# Substitutions in a minibinder against a DUF309 protein

The target is a DUF309 domain-containing protein from Bacillales.

Target sequence: MRRKPNADNGSEEWGMLRKEPNFIAFLYFFNEERDYFECHEVMEELWLEHGRHPLLQGLLQVAVGLYHCRNGNGRGARKLLRQAADKLERYPADALGLELDTLLGEVRTYLAGLAAAGDDADAFGFYDLTIRMHDGVLEEQVRAYAARRRENGAADAAP

Starting minibinder sequence: SRAVKKRAFSLIVKIGKAALAGDDKAADEYSDELIDVMEENGVPLEKVVFAFYEAGQEELFPRFHKRYRRRQQ

Computed backbone of the complex, before any changes:
């Protein structure tokens, strides 16, 4: 029997999204390189390819929020992280093989910290977040991606 | 390009900081720099609207847009 066509979080579509090179790259840049600008680049492409899906936009906004916080834009960071939290809270705790509820809690702690600092990014004291994965296959794919980048040295910008 | 995107984000943040500080002259100067970047690189206004949104500075876009329109005349 075919799966229902509605907004079911059907495992096949989520499973295929978890395998997308740009999703794996996003997690690598976020967790290992802490290159939140590259997170923006790879996730924006993925987001546009997948109908501007709100969950992808929420993840994008976490990364872009951290980028701006690190670069002295505390006000923009708080707005982006708030928007991210509003999107992420609508999805299952295990969406995309991630510990999404853990990330959401950490984003909310970040928001409280920025508000307490009056959106002064310097007074806040920037710190990195880590997107935790409960899907071991996804973790291995991110590790394999990291290994390939080390072996290649320079970014292979081929398609 | 990545360099152009990073430059645009930097300028949008500077516009916002200047505007919030009440420094209209600096905000206009940074706006003019962003317009120069747009003209030099063929960046359409639509992408700049998106960049303001992505910087969490969307409420400042009307101010920038007013400056942009005057420069186009």
């Amino acid at each position: 029997m075919r799966r229902k066509p509605n907004a079911d979080n059907g495992s096949e579509e989520w499973g295929m999204l978890r395998k997308e090179p740009n999703f794996i790259a996003f997690l690598y840049f976020f967790n290992e390189e802490r290159d939140y600008f590259e997170c923006h680049e790879v996730m924006e492409e993925l987001w546009l390819e997948h109908g501007r899906h709100p969950l992808l936009q929420g993840l994008l906004q976490v990364a872009v929020g951290l980028y701006h916080c690190r670069n002295g834009n505390g006000r923009g960071a708080r707005k982006l992280l708030r928007q991210a939290a509003d999107k992420l809270e609508r999805y299952p705790a295990d969406a995309l093989g991630l510990e999404l509820d853990t990330l959401l809690g950490e984003v909310r702690t970040y928001l409280a910290g920025l508000a307490a600092a009056g959106d002064d990014a310097d007074a806040f004291g920037f710190y990195d977040l880590t997107i935790r994965m409960h899907d071991g296959v996804l973790e291995e794919q991110v590790r394999a991606y990291a290994a390939r980048r080390r072996e290649n040295g320079a970014a292979d910008a081929a398609p | 390009s990545r360099a152009v995107k990073k430059r645009a984000f930097s300028l949008i943040v500077k516009i916002g900081k200047a505007a919030l500080a009440g420094d209209d002259k600096a905000a206009d100067e940074y706006s003019d720099e962003l317009i120069d970047v747009m003209e030099e690189n063929g960046v359409p206004l639509e992408k700049v609207v998106f960049a303001f949104y992505e910087a969490g500075q969307e409420e400042l876009f009307p101010r920038f847009h007013k400056r942009y329109r005057r420069r186009q005349q």

All structures and binding outcomes here are computed, and none comes from an assay.

## Design 1

Binder Glu59, in helix 4, forms salt bridges with target Arg75 and Lys79. If p.Glu59Tyr is made in the starting binder, does binding suffer?

Prediction: Yes, badly. The model cannot place the binder reliably. A neutral ring probably cannot replace a carboxylate beside these positive charges.

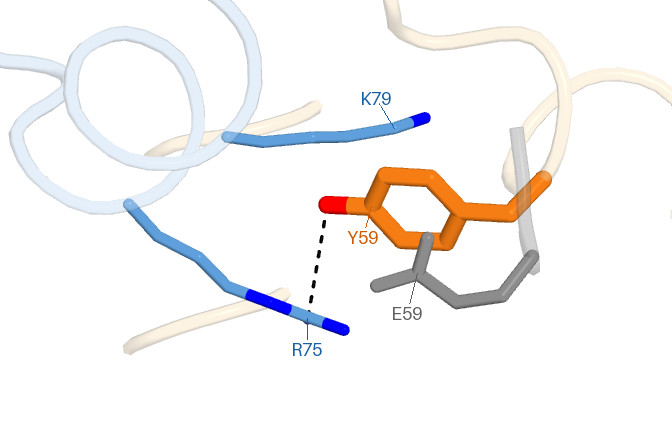
Binder p.Glu59Tyr near target Arg75 and Lys79, with the old side chain gray, the new one orange and target residues blue. Dashes in these pictures mark polar contacts in a single prediction; the discussion ignores those that don't recur across predictions.

## Design 2

In binder helix 1, Phe9 rests against target Phe37, His40, Tyr67 and His68, and Leu20 against target Arg75. Which way does binding move if the starting binder acquires p.Phe9Ile + p.Leu20Glu?

Prediction: Sharply downward, most likely. No dependable binding arrangement emerges. Losing a ring amid aromatic neighbors is a plausible cause, but neither substitution is tested alone.

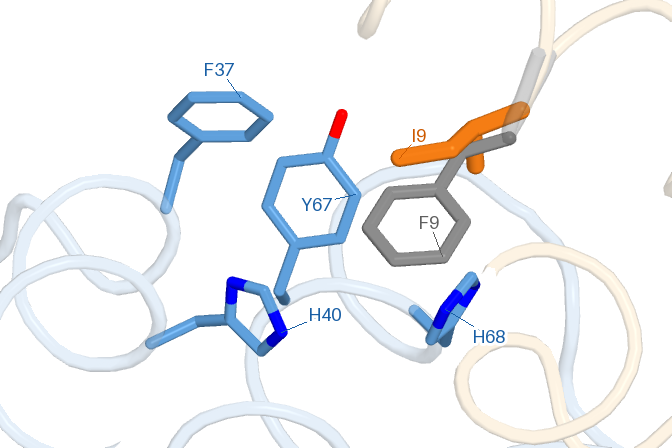
Binder p.Phe9Ile with target Phe37, His40, Tyr67 and His68.

## Design 3

Binder Leu20 lies against target Arg75. Is binding worse or better than at the start with p.Leu20Asn?

Prediction: Much better, and this design becomes the current lead. Asn20 keeps that contact and hydrogen-bonds to target Asn73, so an amide seems to suit this polar spot. Elsewhere, binder Arg2 gains a salt bridge to target Glu41, and binder Phe9 trades target His68 for Val64.

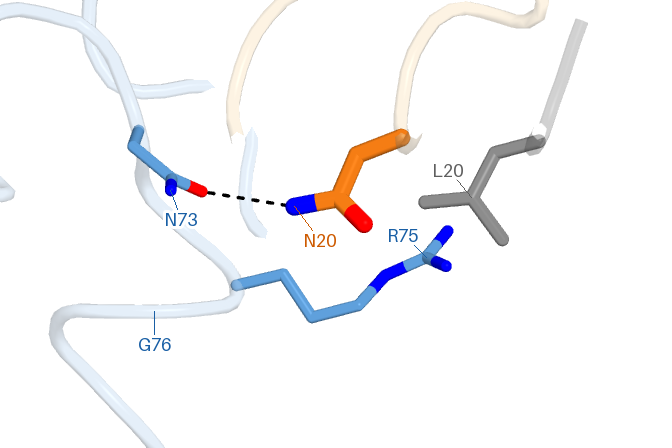
Binder p.Leu20Asn with target Asn73, Arg75 and Gly76.

## Design 4

Binder Lys6, in helix 1, touches target Phe37, while the backbone of binder Ala55, in helix 3, hydrogen-bonds to target His68. Does p.Lys6Val + p.Ala55Pro help or hurt the current lead?

Prediction: It hurts greatly. Val6 still meets Phe37, but Pro55 makes no lasting contact, and the binder moves, losing its Arg2 bridge to target Glu41. Proline may distort the helix, though either substitution could be responsible.

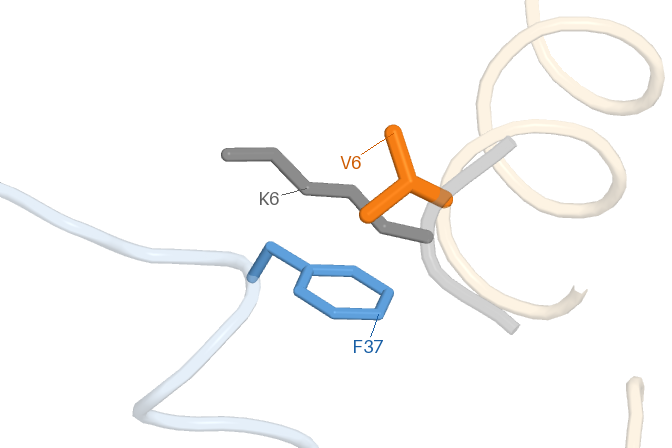
Binder p.Lys6Val with target Phe37.

## Design 5

Binder Glu58, in helix 4, forms a salt bridge with target Lys79. Is there any binding penalty from p.Glu58Trp?

Prediction: Yes, a large one. Trp58 only grazes target Gln83. As at position 59, an aromatic ring appears to be a poor exchange for a charge pair.

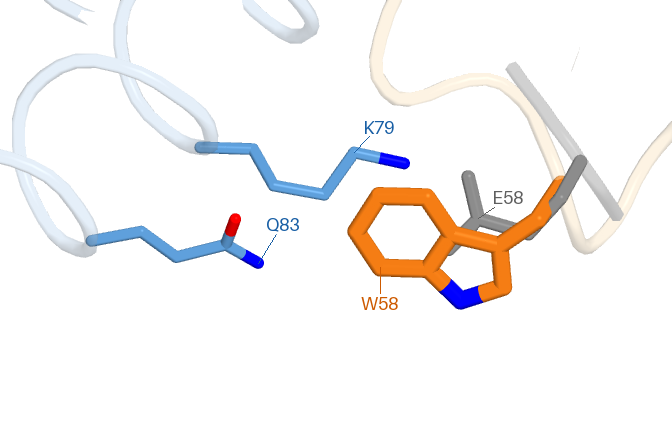
Binder p.Glu58Trp with target Lys79 and Gln83.

## Design 6

Binder Glu54, in helix 3, hydrogen-bonds to target His40 and sits against the like-charged target Glu44. How does p.Glu54Trp compare with the current lead?

Prediction: It probably falls far short. Trp54 contacts target His40, Trp47, Leu60 and Gln61, but the His40 hydrogen bond disappears. That loss, or the ring's bulk, may outweigh any relief from charge repulsion.

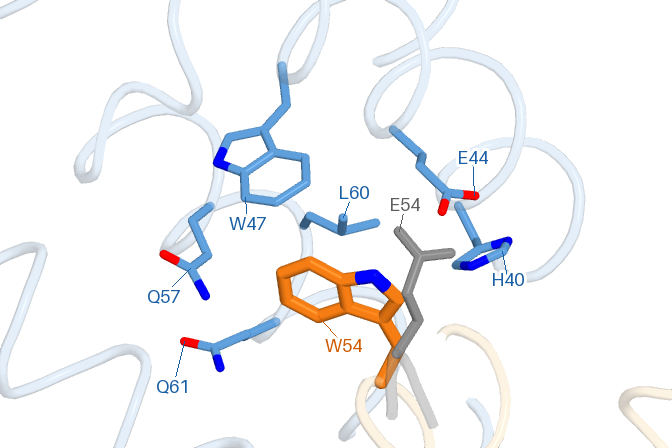
Binder p.Glu54Trp with target His40, Glu44, Trp47, Leu60 and Gln61.

## Design 7

Binder Lys6 leans on target Phe37. If p.Lys6Leu is made, does binding suffer?

Prediction: Yes, severely. Leu6 keeps the contact, but binder Arg2 loses its bridge to target Glu41, as in design 4. Lysine may hold this end of helix 1 in a way that branched, nonpolar side chains cannot.

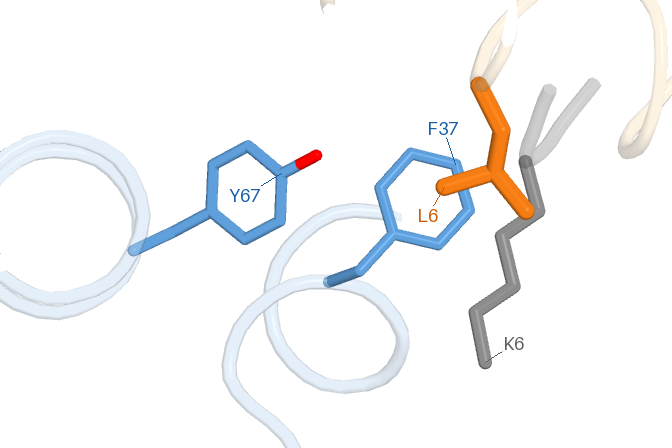
Binder p.Lys6Leu with target Phe37 and Tyr67.

## Design 8

Binder Lys17, in helix 1, lies along target loop residues Gly72 and Asn73. Suppose the current lead acquires p.Lys17Ser: which way does binding move?

Prediction: Downward, most likely. Ser17 touches Asn73 and hydrogen-bonds to the Gly72 backbone. That bond apparently does not make up for lysine's length or charge.

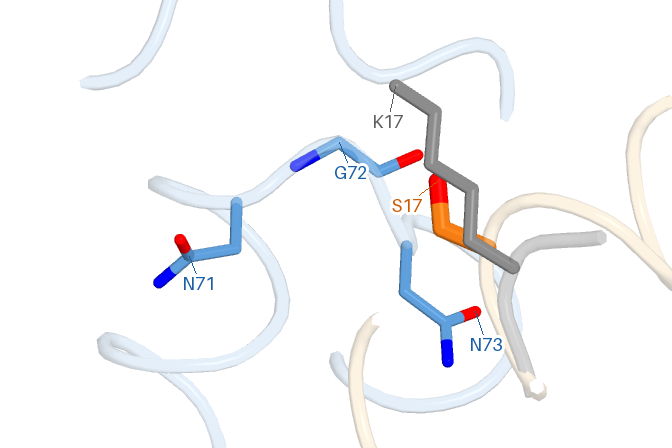
Binder p.Lys17Ser with target Asn71, Gly72 and Asn73.

## Design 9

Binder Lys6 contacts target Phe37. Is binding worse or better with p.Lys6Ser?

Prediction: Worse, though less so than with leucine. Ser6 also reaches Phe37, so the contacts do not explain the drop. Every replacement tried here is shorter and uncharged, suggesting that reach or positive charge matters near target Glu38 and Glu41.

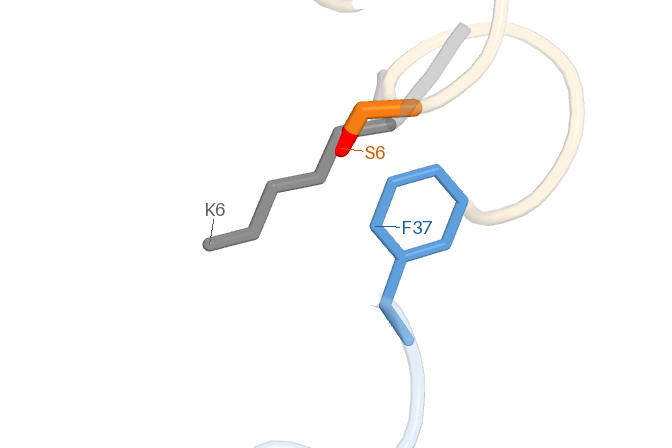
Binder p.Lys6Ser with target Phe37.

## Design 10

Binder Phe9 nestles among target Phe37, His40, Val64 and Tyr67. Does p.Phe9Tyr help or hurt the interaction?

Prediction: It hurts a great deal. The binder resettles, with Tyr9 keeping Phe37 and Tyr67 but exchanging His40 and Val64 for target His68. Binder Val13 also leaves target Tyr67 and His68. The site probably lacks room for the added hydroxyl.

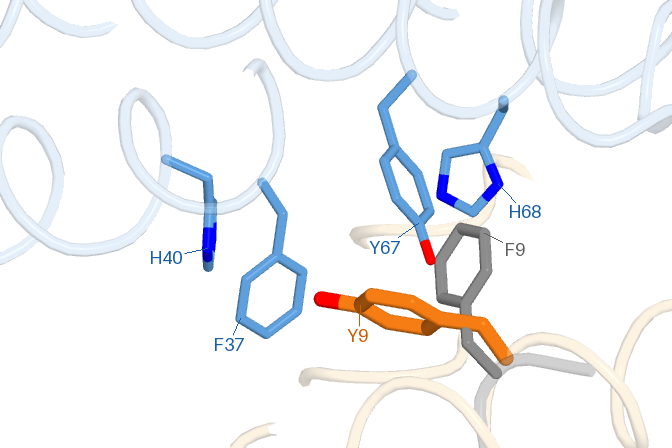
Binder p.Phe9Tyr with target Phe37, His40, Tyr67 and His68, the old binder overlaid on the new pose.

## Design 11

Binder Lys5, in helix 1, forms a salt bridge with target Glu41. Does p.Lys5Val carry any binding penalty?

Prediction: Yes, a heavy one. Val5 touches target Phe37 but cannot pair with Glu41. Positive charge seems more useful here than a small nonpolar contact.

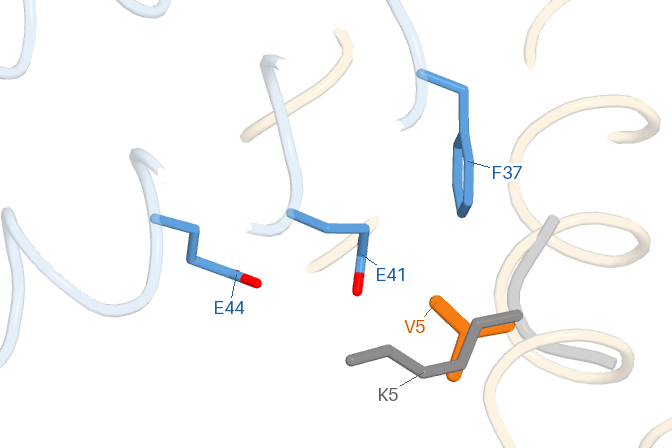
Binder p.Lys5Val with target Phe37, Glu41 and Glu44.

## Design 12

Binder Arg2, in helix 1, touches target Phe37 and forms salt bridges with target Glu38 and Glu41. How does p.Arg2Phe measure up to the current lead?

Prediction: It probably about matches it, and is not kept. Phe2 lies against the same residues without the salt bridges. The ring's packing may compensate, or charge pairs at this helix tip may contribute little.

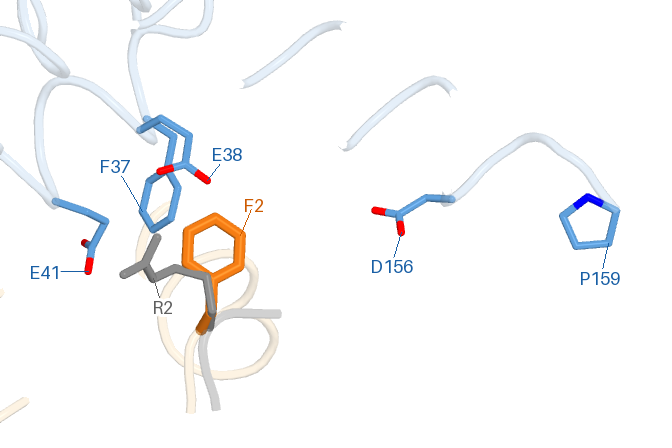
Binder p.Arg2Phe with target Phe37, Glu38 and Glu41.

## Design 13

Binder Gly56, in the loop between helices 3 and 4, hydrogen-bonds through its backbone to target Lys79. If p.Gly56Leu is made, does binding suffer?

Prediction: Yes, greatly. Leu56 finds no stable partner, the binder changes position, and its Arg2 leaves target Phe37 and Glu41. The turn probably needs backbone angles that glycine adopts most easily.

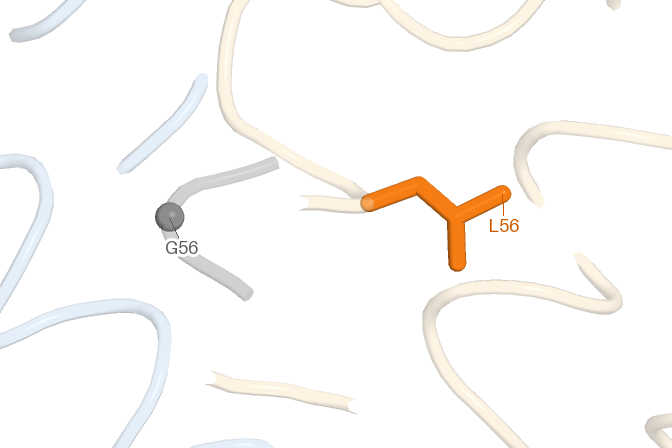
Binder p.Gly56Leu, with the old binder overlaid on the new pose and no target residue near enough to draw.

## Design 14

Binder Lys5 pairs with target Glu41, while binder Arg63, in helix 4, has no regular target partner. Where does binding go if the current lead acquires p.Lys5Arg + p.Arg63Ala?

Prediction: Upward, most likely, and this design becomes the current lead. Arg5 preserves the salt bridge, and Ala63 makes no lasting contact. Arginine may grip the carboxylate better, or alanine may favor helix 4, but the contacts do not show which substitution helps.

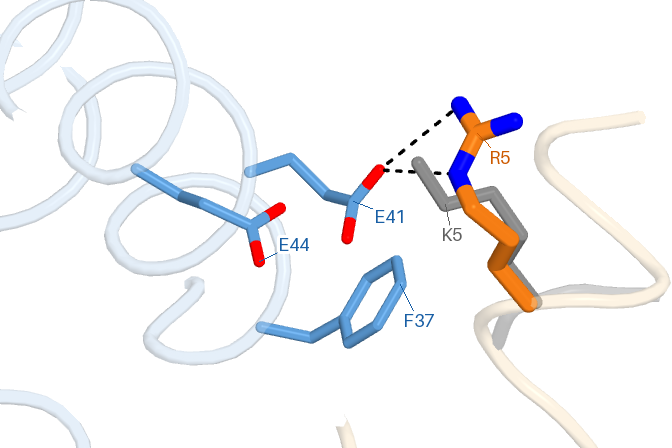
Binder p.Lys5Arg with target Phe37, Glu41 and Glu44.

## Design 15

Binder Phe50, in helix 3, rests on target Glu44 and Leu48. Is binding worse or better with p.Phe50Met?

Prediction: Neither; it is roughly unchanged, and phenylalanine stays. Met50 only brushes target Arg52, which suggests that the original contacts contribute little.

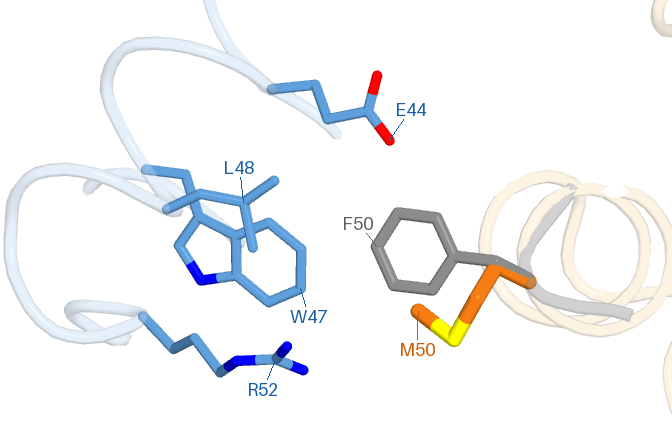
Binder p.Phe50Met with target Glu44, Trp47, Leu48 and Arg52.

## Design 16

Binder Asn20 touches target Arg75, and binder Tyr53, in helix 3, has no consistent target contact. Does p.Asn20Leu + p.Tyr53Ile help or hurt?

Prediction: It hurts. Leu20 still meets Arg75, and Ile53 does not engage the target. Design 3 points to the return of leucine as a likely cause, although Ile53 may contribute.

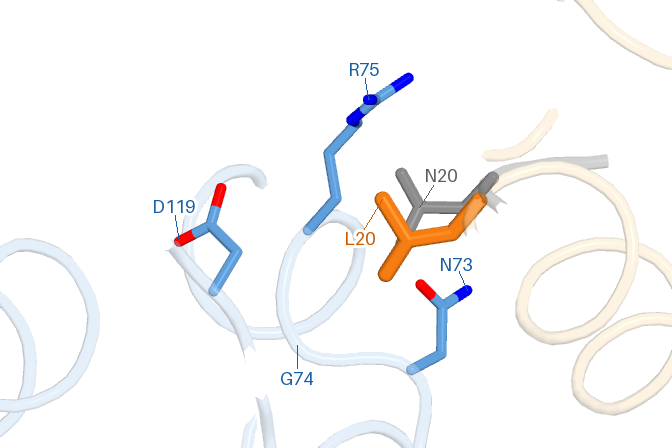
Binder p.Asn20Leu with target Asn73, Gly74 and Arg75.

## Design 17

In the current lead, binder Glu54 touches target Trp47 and lies near the negative charge of target Glu44. Is there any binding penalty from p.Glu54Thr?

Prediction: None; it is a gain, and the substitution is kept. Thr54 sits against target His40 and hydrogen-bonds to it. Unlike tryptophan, threonine removes the charge while staying small and polar, which probably explains the difference. Binder Tyr53 gains a hydrogen bond to target Gln57, but that also appears in designs 5 and 6, so it is not sufficient alone.

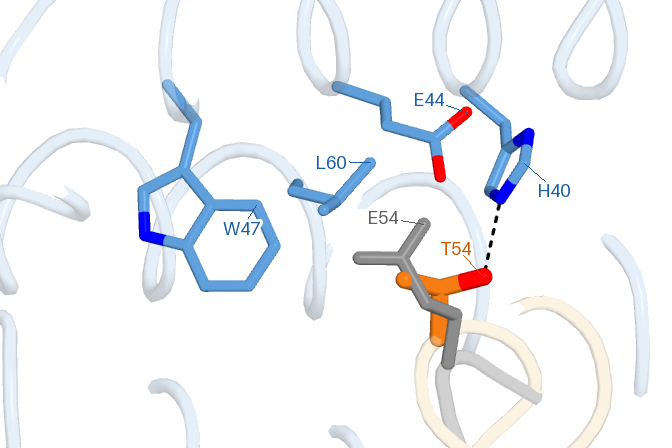
Binder p.Glu54Thr with target His40, Glu44, Trp47 and Leu60.

## What the target wants from a binder

The best design overall is design 17, carrying p.Lys5Arg + p.Leu20Asn + p.Glu54Thr + p.Arg63Ala. It has a confidently modelled interface and is predicted to bind far better than the starting binder.

Final sequence: SRAVRKRAFSLIVKIGKAANAGDDKAADEYSDELIDVMEENGVPLEKVVFAFYTAGQEELFPAFHKRYRRRQQ

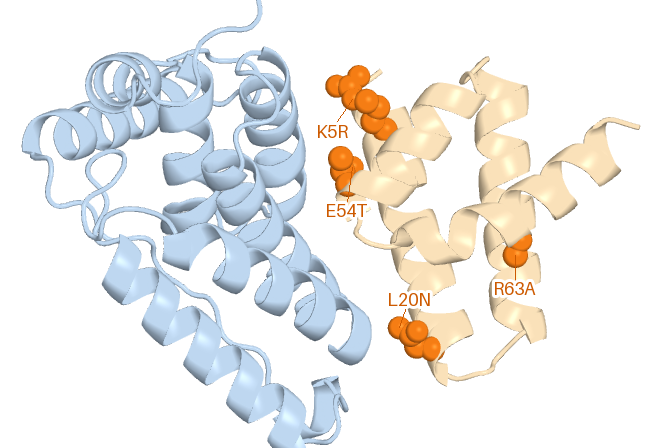
The final complex, with the target pale blue, the binder pale orange and side chains that differ from the start as orange spheres.

Along binder helix 1, the predictions favor a positive side chain at position 5 for target Glu41, lysine at 6 beside target Phe37, and phenylalanine at 9 among target Phe37, His40, Val64 and Tyr67. Toward the target's Gly72 and Asn73 loop, they favor lysine at 17 and the amide of asparagine at 20.

Around binder helices 3 and 4, they favor a small, neutral hydrogen-bonding residue at 54 for target His40, glycine at 56, and glutamates at 58 and 59 facing target Lys79. Binder positions 2 and 50 each tolerate the replacement tried.

The predictions argue against tyrosine at 9, tryptophan at 54, leucine at 56, aromatic rings at 58 or 59, and shorter, uncharged side chains at 5, 6 or 17.